How does an antibody grip a largely helical surface on which leucine, methionine and valine lie among glutamates and glutamines? Nonpolar side chains favor burial, while polar ones need partners to replace the water they lose. Our target, a RelE/ParE family toxin from a gammaproteobacterial type II toxin-antitoxin system, poses both problems.

Target sequence: MFENVRIRPEAELDLQDAYSYFEQCRIGLGADFMECVQIALAKISSDYQHYPLVYKSIRRILVRRFPYAVFFKKVNDIIIVFAVLHCARKTMTWRART

Starting antibody Fv: VH: EVQLVESGGGLVQPKGSLKLSCAASGFKFHVYWMNWVRQAPGKGLEWVARISNQLLSYVTYYADSVKDRFTISRDDSQSMLYLQMNNLKTEDTAMYYCVRGLFDYWGQGTSVTVSS VL: DIQMTQSPASLSASVGETVTITCRASGNIRSYLAWFQQKQGKSPQLLVYNAANLVDGVPSRFSGSGSGTQYSLKINSLQPEDFGSYYCQHNYGHTATFGGGTKLEIK

Predicted complex (target, then binder):
């Protein structure tokens, strides 16, 4: 876990759901997804400003190989991840968590 | 290539404690959820506990039959899974299996007998 | 919690016959359903996941089907090595539950 990144309970549930979904699609695919999320978290941990604002203080990074996005914001010295959602999900789903 | 090797089973008296271990190799242990499953002699399979990975803060889940008595844990640096069993009862007598993720790989099991 | 009702509890059949084992969930498990084979004295082995996906190396005479709350495992043209115990299992949500098992014996 990156020391400056915190994953909120709602985003943890998003990750649980995605992991289960991809493992049911093909054994090992959920593990691949989790690795790609870890890479995304490493990138925002080191260079969060590179990723564009998509609503107010909220930024987004795409998960490589998967049609998923990580939604986060910087609060003081901590990056808060509050959603990990399929790119086709409605905007209001993650906005309601802020 | 995937290997799961359980150890630590044995004979223990009721109300005793025992810690099971599972050594994992041949896969990226740290990204997989892990489970314990047990089977009493001549009986069916019973899921016991599961632990997530670091991204999910190592959240744990337990069957009602073992809740508050058993603790699942892991050490990703050593690729080890553990089951601490406290306040053991005769109905905990079973073969205990270390099981990967979606239950695709099972160890050979380690036998626990709880008897006076 | 979702309960799994597996039937029959035991089944006798001859080599070459076709058998079907069924599993009913007390709630919708979204096809997060697996089938396992366990031979006497051995660890269980995964045969089918996601209701119908065969694990690599499992003979094509095995097939899984179903959705929602009703699932089946079909074994065509039984072979001597297919005798043993079979379990269904849901892995939907936070926990997992096995069915009661089916002992498949040679007639």
């Amino acid at each position: 876990m990156f020391e400056n990144v915190r994953i909120r309970p709602e985003a943890e549930l998003d990750l649980q759901d995605a992991y289960s979904y991809f493992e049911q699609c093909r054994i090992g695919l959920g593990a691949d997804f989790m690795e790609c999320v870890q890479i995304a978290l490493a990138k925002i941990s080191s260079d969060y400003q590179h990723y564009p604002l998509v609503y107010k203080s909220i930024r987004r990074i795409l998960v490589r190989r998967f049609p998923y996005a990580v939604f986060f914001k910087k609060v003081n010295d901590i990056i808060i991840v509050f959603a990990v959602l399929h790119c086709a999900r409605k905007t209001m789903t993650w906005r309601a968590r802020t | 290539e995937v290997q799961l090797v359980e150890s630590g089973g044995g004979l223990v008296q009721p109300k005793g404690s025992l810690k099971l271990s599972c050594a994992a190799s041949g896969f990226k242990f740290h990204v997989y959820w892990m489970n314990w499953v047990r089977q009493a002699p001549g009986k069916g399979l019973e899921w016991v506990a599961r632990i997530s990975n670091q991204l999910l803060s190592y959240v744990t889940y337990y069957a009602d039959s073992v809740k508050d008595r058993f603790t699942i844990s892991r050490d990703d640096s050593q690729s080890m899974l553990y089951l601490q069993m406290n306040n053991l009862k005769t109905e905990d007598t079973a073969m205990y299996y270390c099981v990967r993720g979606l239950f695709d790989y099972w160890g050979q099991g380690t036998s626990v007998t709880v008897s006076s | 919690d979702i309960q799994m009702t597996q039937s029959p509890a035991s089944l006798s059949a001859s080599v070459g016959e076709t058998v079907t084992i069924t599993c009913r969930a007390s709630g919708n498990i979204r096809s997060y359903l697996a089938w396992f084979q366990q031979k006497q004295g051995k660890s269980p082995q995964l045969l089918v996941y996601n209701a119908a996906n065969l694990v690599d190396g499992v003979p094509s005479r095995f097939s899984g089907s179903g959705s929602g709350t009703q699932y089946s495992l079909k074994i065509n043209s039984l072979q001597p090595e297919d005798f043993g115990s079979y379990y269904c299992q849901h892995n939907y949500g936070h926990t997992a539950t096995f069915g009661g098992g089916t002992k498949l014996e040679i007639k």

All structures and binding outcomes here are computer predictions, not measurements. Heavy and light chain residues carry H: and L:, target residues have no prefix, and numbering is sequential along each chain. Each trial modifies the template, the best design so far.

## Trial 1

The replacement H:W33H changes a CDR-H1 tryptophan that rests against Gln16 and Tyr19. It is predicted to underperform the template by far. No reliable pose emerges, perhaps because the smaller ring covers too little of this helix in these surroundings.

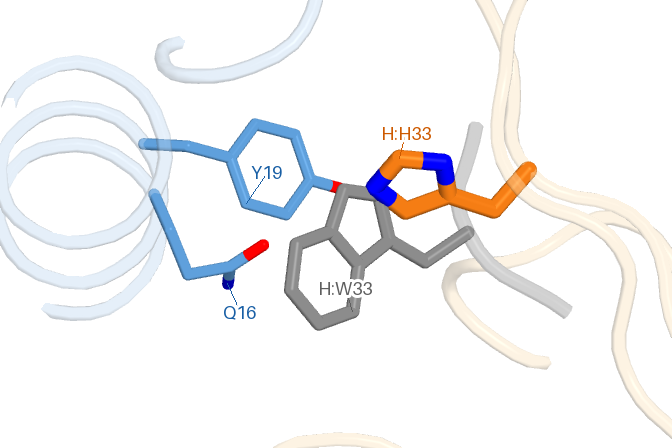
H:W33H beside Gln16 and Tyr19, with the old side chain gray, the new one orange and target residues blue. The close-ups each come from a single predicted structure, whose polar contacts are dashed; the text counts only contacts that most of the models share.

## Trial 2

This trial combines H:K28N, H:L56S, L:Y49K and L:N50T. H:Lys28 forms a salt bridge with Glu35, and H:Leu56 touches Glu12, Leu15, Gln16 and Met34. L:Tyr49 lies against Gln24, Arg26 and Ile27, while L:Asn50 hydrogen-bonds to Gln24. The variant will presumably bind much more weakly. Its pose is uncertain, and no single replacement can be blamed.

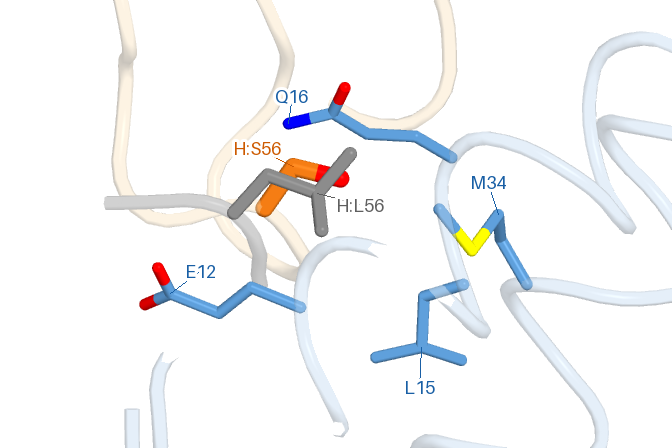
H:L56S, laid onto the template's pose, near Glu12, Leu15, Gln16 and Met34.

## Trial 3

H:K28T removes the charge facing Glu35, and L:Y32F takes the hydroxyl from a ring touching Gln24. The predicted verdict is severe impairment. With no dependable pose, the reason remains open.

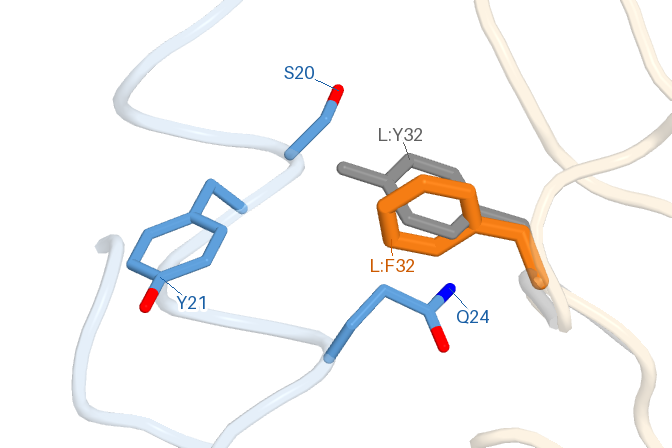
L:Y32F, laid onto the template's pose, near Ser20, Tyr21 and Gln24.

## Trial 4

H:L55T changes a CDR-H2 leucine touching Ile7, Met34, Val37 and Gln38, while L:S31N changes a serine that only grazes Gln24. Predicted binding strength persists, and the template stays. H:Thr55 contacts Met1 and Met34 and hydrogen-bonds to Gln38, which may offset the lost packing. L:Asn31 remains peripheral.

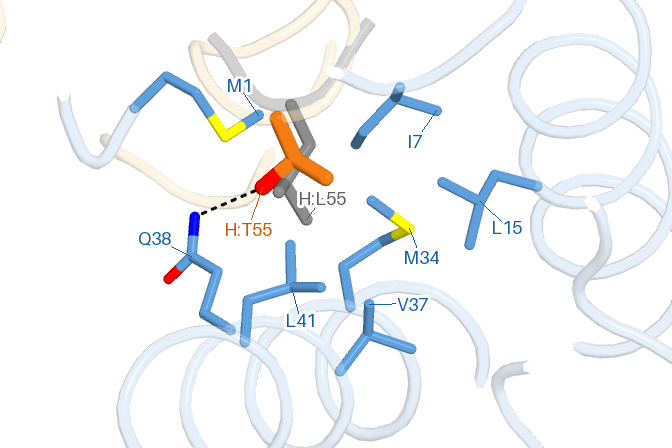
H:L55T among Met1, Ile7, Met34, Val37 and Gln38.

## Trial 5

H:S52K lengthens a CDR-H2 residue with no steady target contact. This replacement is predicted to outperform the template and is carried forward. The lysine hydrogen-bonds to Gln16, probably supplying reach that serine lacks. H:Val31 also gains Met34 and Glu35, and H:Leu102 trades Gln24 for Tyr19.

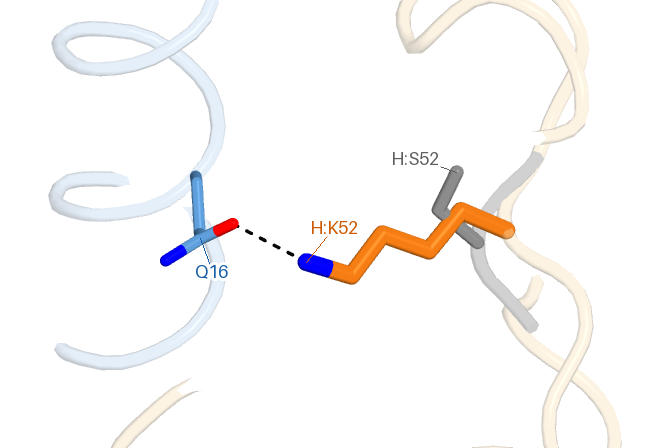
H:S52K beside Gln16.

## Trial 6

H:L102G removes the CDR-H3 side chain lying against Tyr19 and Glu23. We expect binding on par with the template, which is retained. Glycine only brushes Glu23 and Ile27, so the leucine's packing apparently contributes little overall.

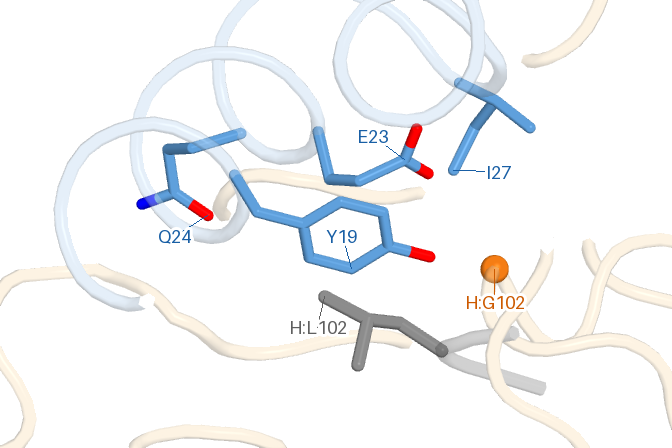
H:L102G near Tyr19, Glu23, Gln24 and Ile27.

## Trial 7

Here H:K28T, H:W33N, L:A52N and L:H94N come together. H:Lys28 pairs with Glu35, H:Trp33 covers Gln16 and Tyr19, L:Ala52 has no steady contact, and L:His94 hydrogen-bonds to Gln16. The computed verdict is a large impairment, without a trustworthy pose. Disturbing two partners of Gln16 may contribute, but neither is isolated.

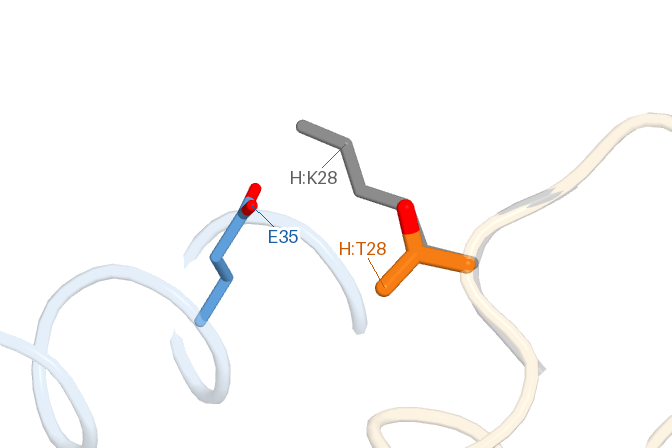
H:K28T, laid onto the template's pose, beside Glu35.

## Trial 8

H:L56K replaces the leucine that sits among Glu12, Leu15, Gln16 and Met34. Predicted binding strength shrinks sharply, and no pose is secure. Although Glu12 offers an opposite charge, desolvating a lysine beside Leu15 and Met34 probably costs too much.

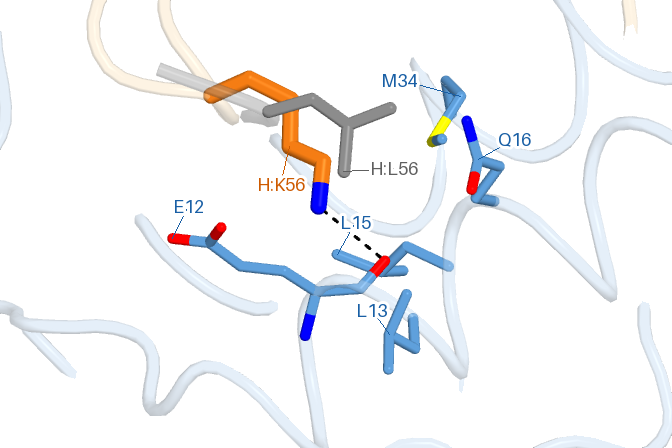
H:L56K among Glu12, Leu15, Gln16 and Met34.

## Trial 9

H:K52R changes a hydrogen-bond partner of Gln16, and L:Y32F changes the ring against Gln24. The pair is predicted to underperform the template. H:Arg52 still bonds to Gln16, and L:Phe32 touches Ser20 and Gln24. However, H:Leu56 loses Gln16, L:Tyr49 loses Arg26, and H:Gln54 loses its bond to the Met1 backbone. These losses may outweigh the local gains.

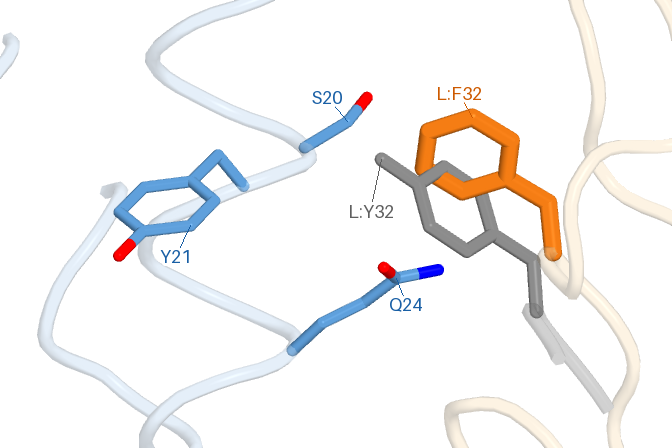
L:Y32F near Ser20, Tyr21 and Gln24.

## Trial 10

The replacements are H:K28R, H:L55D, H:L102S and H:D104Y. The old residues touch, respectively, Glu35; Met34, Val37 and Gln38; Tyr19 and Glu23; and Ile27. Binding will presumably be far weaker. No convincing pose results. A carboxylate beside Met34 and Val37 is a plausible cause, though only one of several.

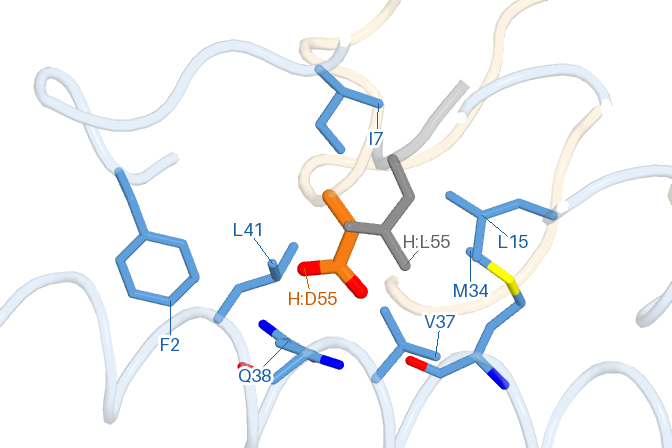
H:L55D near Met34, Val37 and Gln38.

## Trial 11

H:K28S shortens the salt-bridge partner of Glu35, and L:Y32N replaces the ring against Gln24. The predicted verdict is essentially no change, so the template stands. H:Ser28 hardly reaches Glu35, while L:Asn32 hydrogen-bonds to Gln24. Both the bridge and the ring seem dispensable here, although the new bond may be compensating.

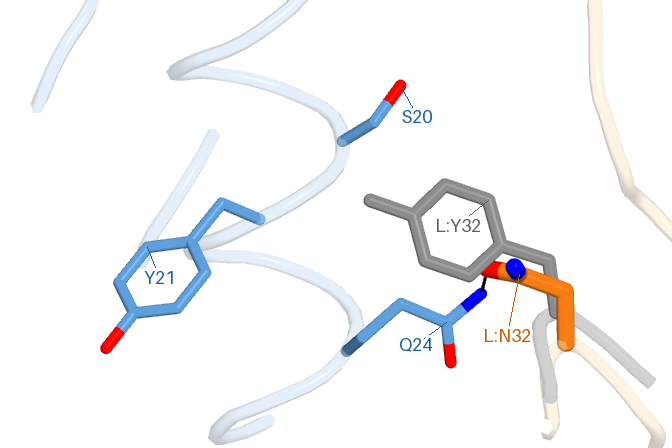
L:Y32N near Ser20, Tyr21 and Gln24.

## Trial 12

L:Y49D replaces the framework tyrosine spanning Gln24, Arg26 and Ile27, and L:V55T changes a valine just touching Ile27. Computed binding strength shrinks greatly. L:Asp49 only skims Gln24, and L:Thr55 has no steady contact. The pose shifts, with H:Lys52 leaving Gln16 for a salt bridge to Glu12. The tyrosine may hold the antibody in register, though it is not tested alone.

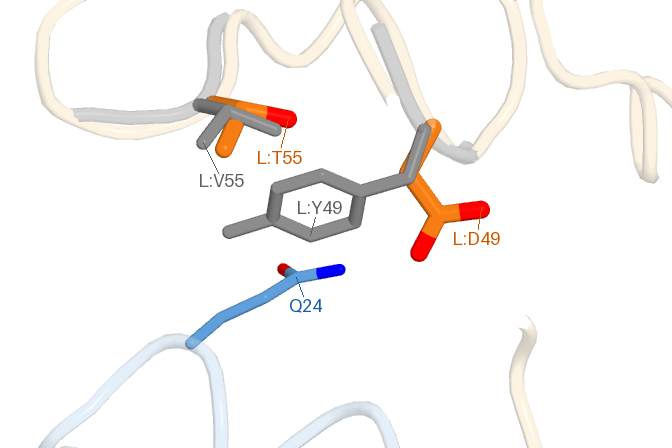
L:Y49D and L:V55T near Gln24, with the old binder laid onto the new pose.

## Trial 13

This trial brings H:V31A, H:W33H, H:L102G and L:N53K. H:Val31 touches Ala31, Met34 and Glu35; H:Trp33 touches Gln16 and Tyr19; H:Leu102 touches Tyr19 and Glu23; and L:Asn53 bonds to the Gln24 backbone. The set is predicted to outperform the template and becomes the new one.

H:Ala31 keeps Ala31, H:His33 keeps Tyr19, and H:Gly102 makes little contact. L:Lys53 bonds to the backbone of both Gln24 and Cys25, plausibly suiting exposed carbonyls at the helix end. H:His30 gains a hydrogen bond to Glu35, and H:Gln54 moves from Met1 to Gln38. No replacement earns sole credit, but compare trial 1: the effect of H:W33H evidently depends on its context.

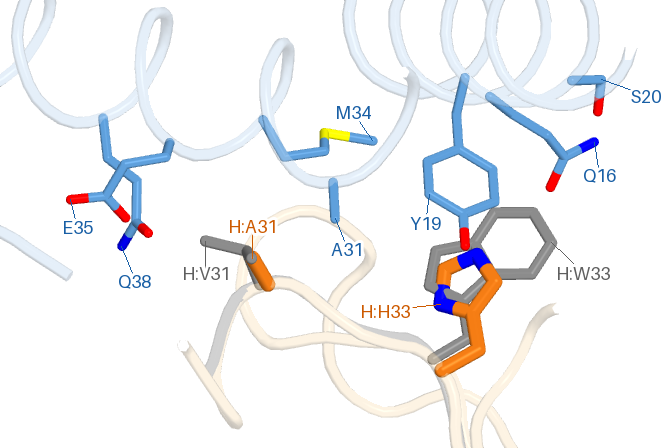
H:V31A and H:W33H near Gln16, Tyr19, Ala31, Met34 and Glu35.

## Trial 14

H:H30S changes a histidine hydrogen-bonded to Glu35 and Gln38, and H:Q54L changes another partner of Gln38. We expect stronger binding than the template's, and both are carried forward. H:Ser30 bonds to Gln38 through backbone and side chain, while H:Leu54 rests on Met1. H:Leu55 gains Leu15, and L:Tyr49 bonds to the Ile27 backbone. Together, the replacements probably match polar and nonpolar partners better.

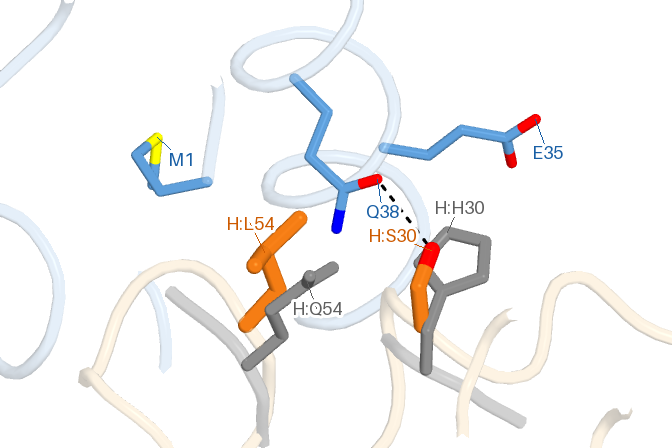
H:H30S and H:Q54L near Met1, Glu35 and Gln38.

## Trial 15

Now come H:S30A, H:A31F, H:Y32Q and L:K53A. H:Ser30 bonds to Gln38, H:Ala31 touches Ala31 and Glu35, H:Tyr32 touches Ala31, and L:Lys53 bonds to the Gln24 and Cys25 backbone. The predicted verdict is heavy impairment. Both new alanines lack steady contacts, and H:Gln32 scarcely meets the target. H:Phe31 spreads over Ala31, Met34, Glu35 and Gln38, and H:Lys28 regains its salt bridge, but these gains apparently cannot repay the lost hydrogen bonds and packing.

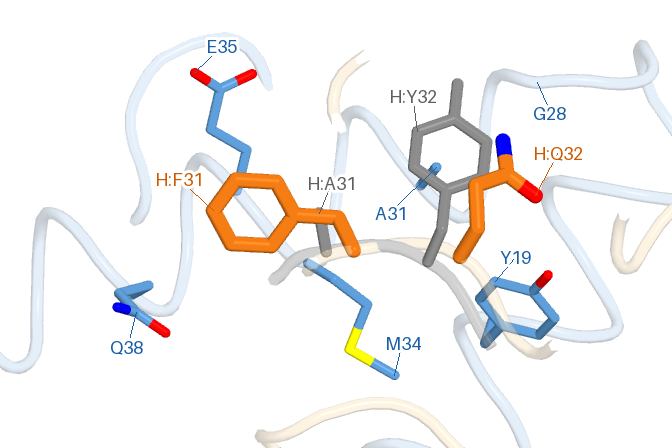
H:A31F and H:Y32Q near Tyr19, Ala31, Met34, Glu35 and Gln38.

## Trial 16

H:S30D changes the serine bonded to Gln38, and H:L55Q changes the leucine against Leu15, Met34, Val37 and Gln38. Modelled binding strength shrinks steeply, leaving no credible pose. Aspartate might repel Glu35, or glutamine might fit the nonpolar patch poorly. Polarity at H:55 is not a complete explanation, since threonine is tolerated in trial 4.

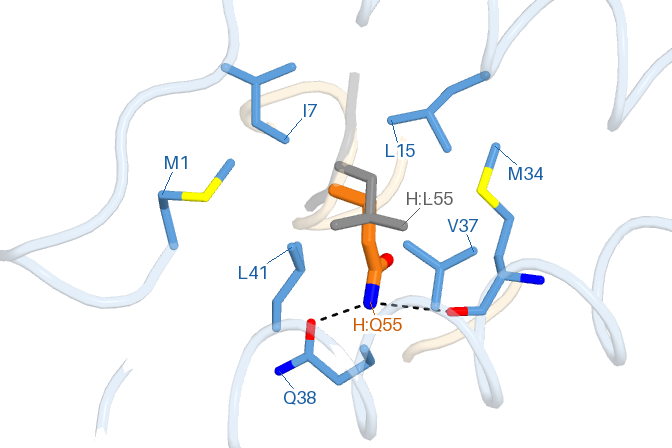
H:L55Q near Leu15, Met34, Val37 and Gln38.

## Trial 17

H:L56P replaces the leucine now touching Glu12, Gln16 and Met34. It is predicted to underperform the template by a wide margin. Proline retains only Glu12, and neighboring H:Leu55 loses Val37 and Gln38. Shorter reach and a constrained backbone probably unseat the loop.

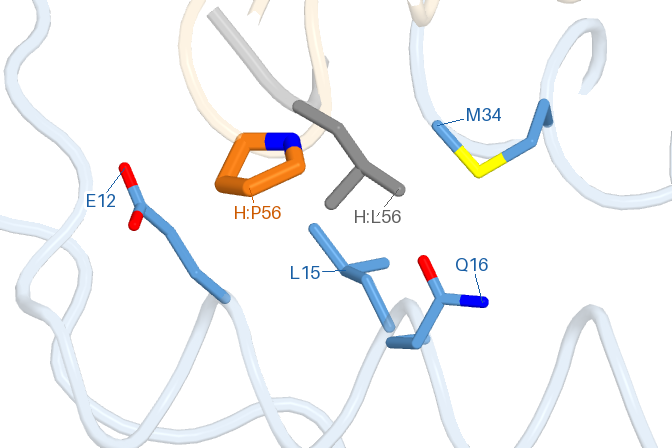
H:L56P among Glu12, Leu15, Gln16 and Met34.

## What the target asks of a binder

The overall best design comes from trial 14, with a confidently modelled interface and predicted binding far better than the start's. It carries H:H30S, H:V31A, H:W33H, H:S52K, H:Q54L, H:L102G and L:N53K.

Final design: VH: EVQLVESGGGLVQPKGSLKLSCAASGFKFSAYHMNWVRQAPGKGLEWVARIKNLLLSYVTYYADSVKDRFTISRDDSQSMLYLQMNNLKTEDTAMYYCVRGGFDYWGQGTSVTVSS VL: DIQMTQSPASLSASVGETVTITCRASGNIRSYLAWFQQKQGKSPQLLVYNAAKLVDGVPSRFSGSGSGTQYSLKINSLQPEDFGSYYCQHNYGHTATFGGGTKLEIK

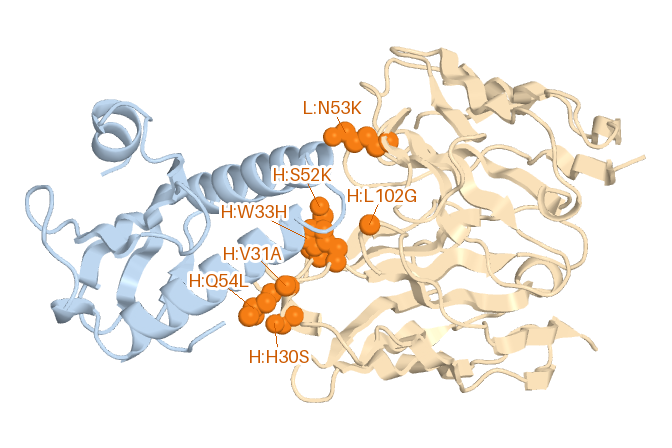
The final complex, with the target pale blue, the binder pale orange and side chains that differ from the start as orange spheres.

The predictions favor a nonpolar CDR-H2 tip, with leucines at H:54, H:55 and H:56 covering Met1, Leu15, Met34 and Val37. The evidence is clearest at H:56, where lysine and proline each do badly alone. Around this patch, they favor serine at H:30 for Gln38, alanine at H:31 and a ring at H:33 for Tyr19. Lysine at H:52 helps when introduced, although its bond to Gln16 is not among the final contacts.

On the light chain, they favor tyrosine at L:49 against Arg26 and Ile27, with L:Asn50 and L:Lys53 bonding to the backbone from Glu23 to Cys25. Bulk at H:102 and the H:28 salt bridge appear optional. Disfavored designs include those with aspartate at H:30, H:55 or L:49, and one that trades hydrogen bonds for bulk at H:31, though these warnings all rest on combined replacements.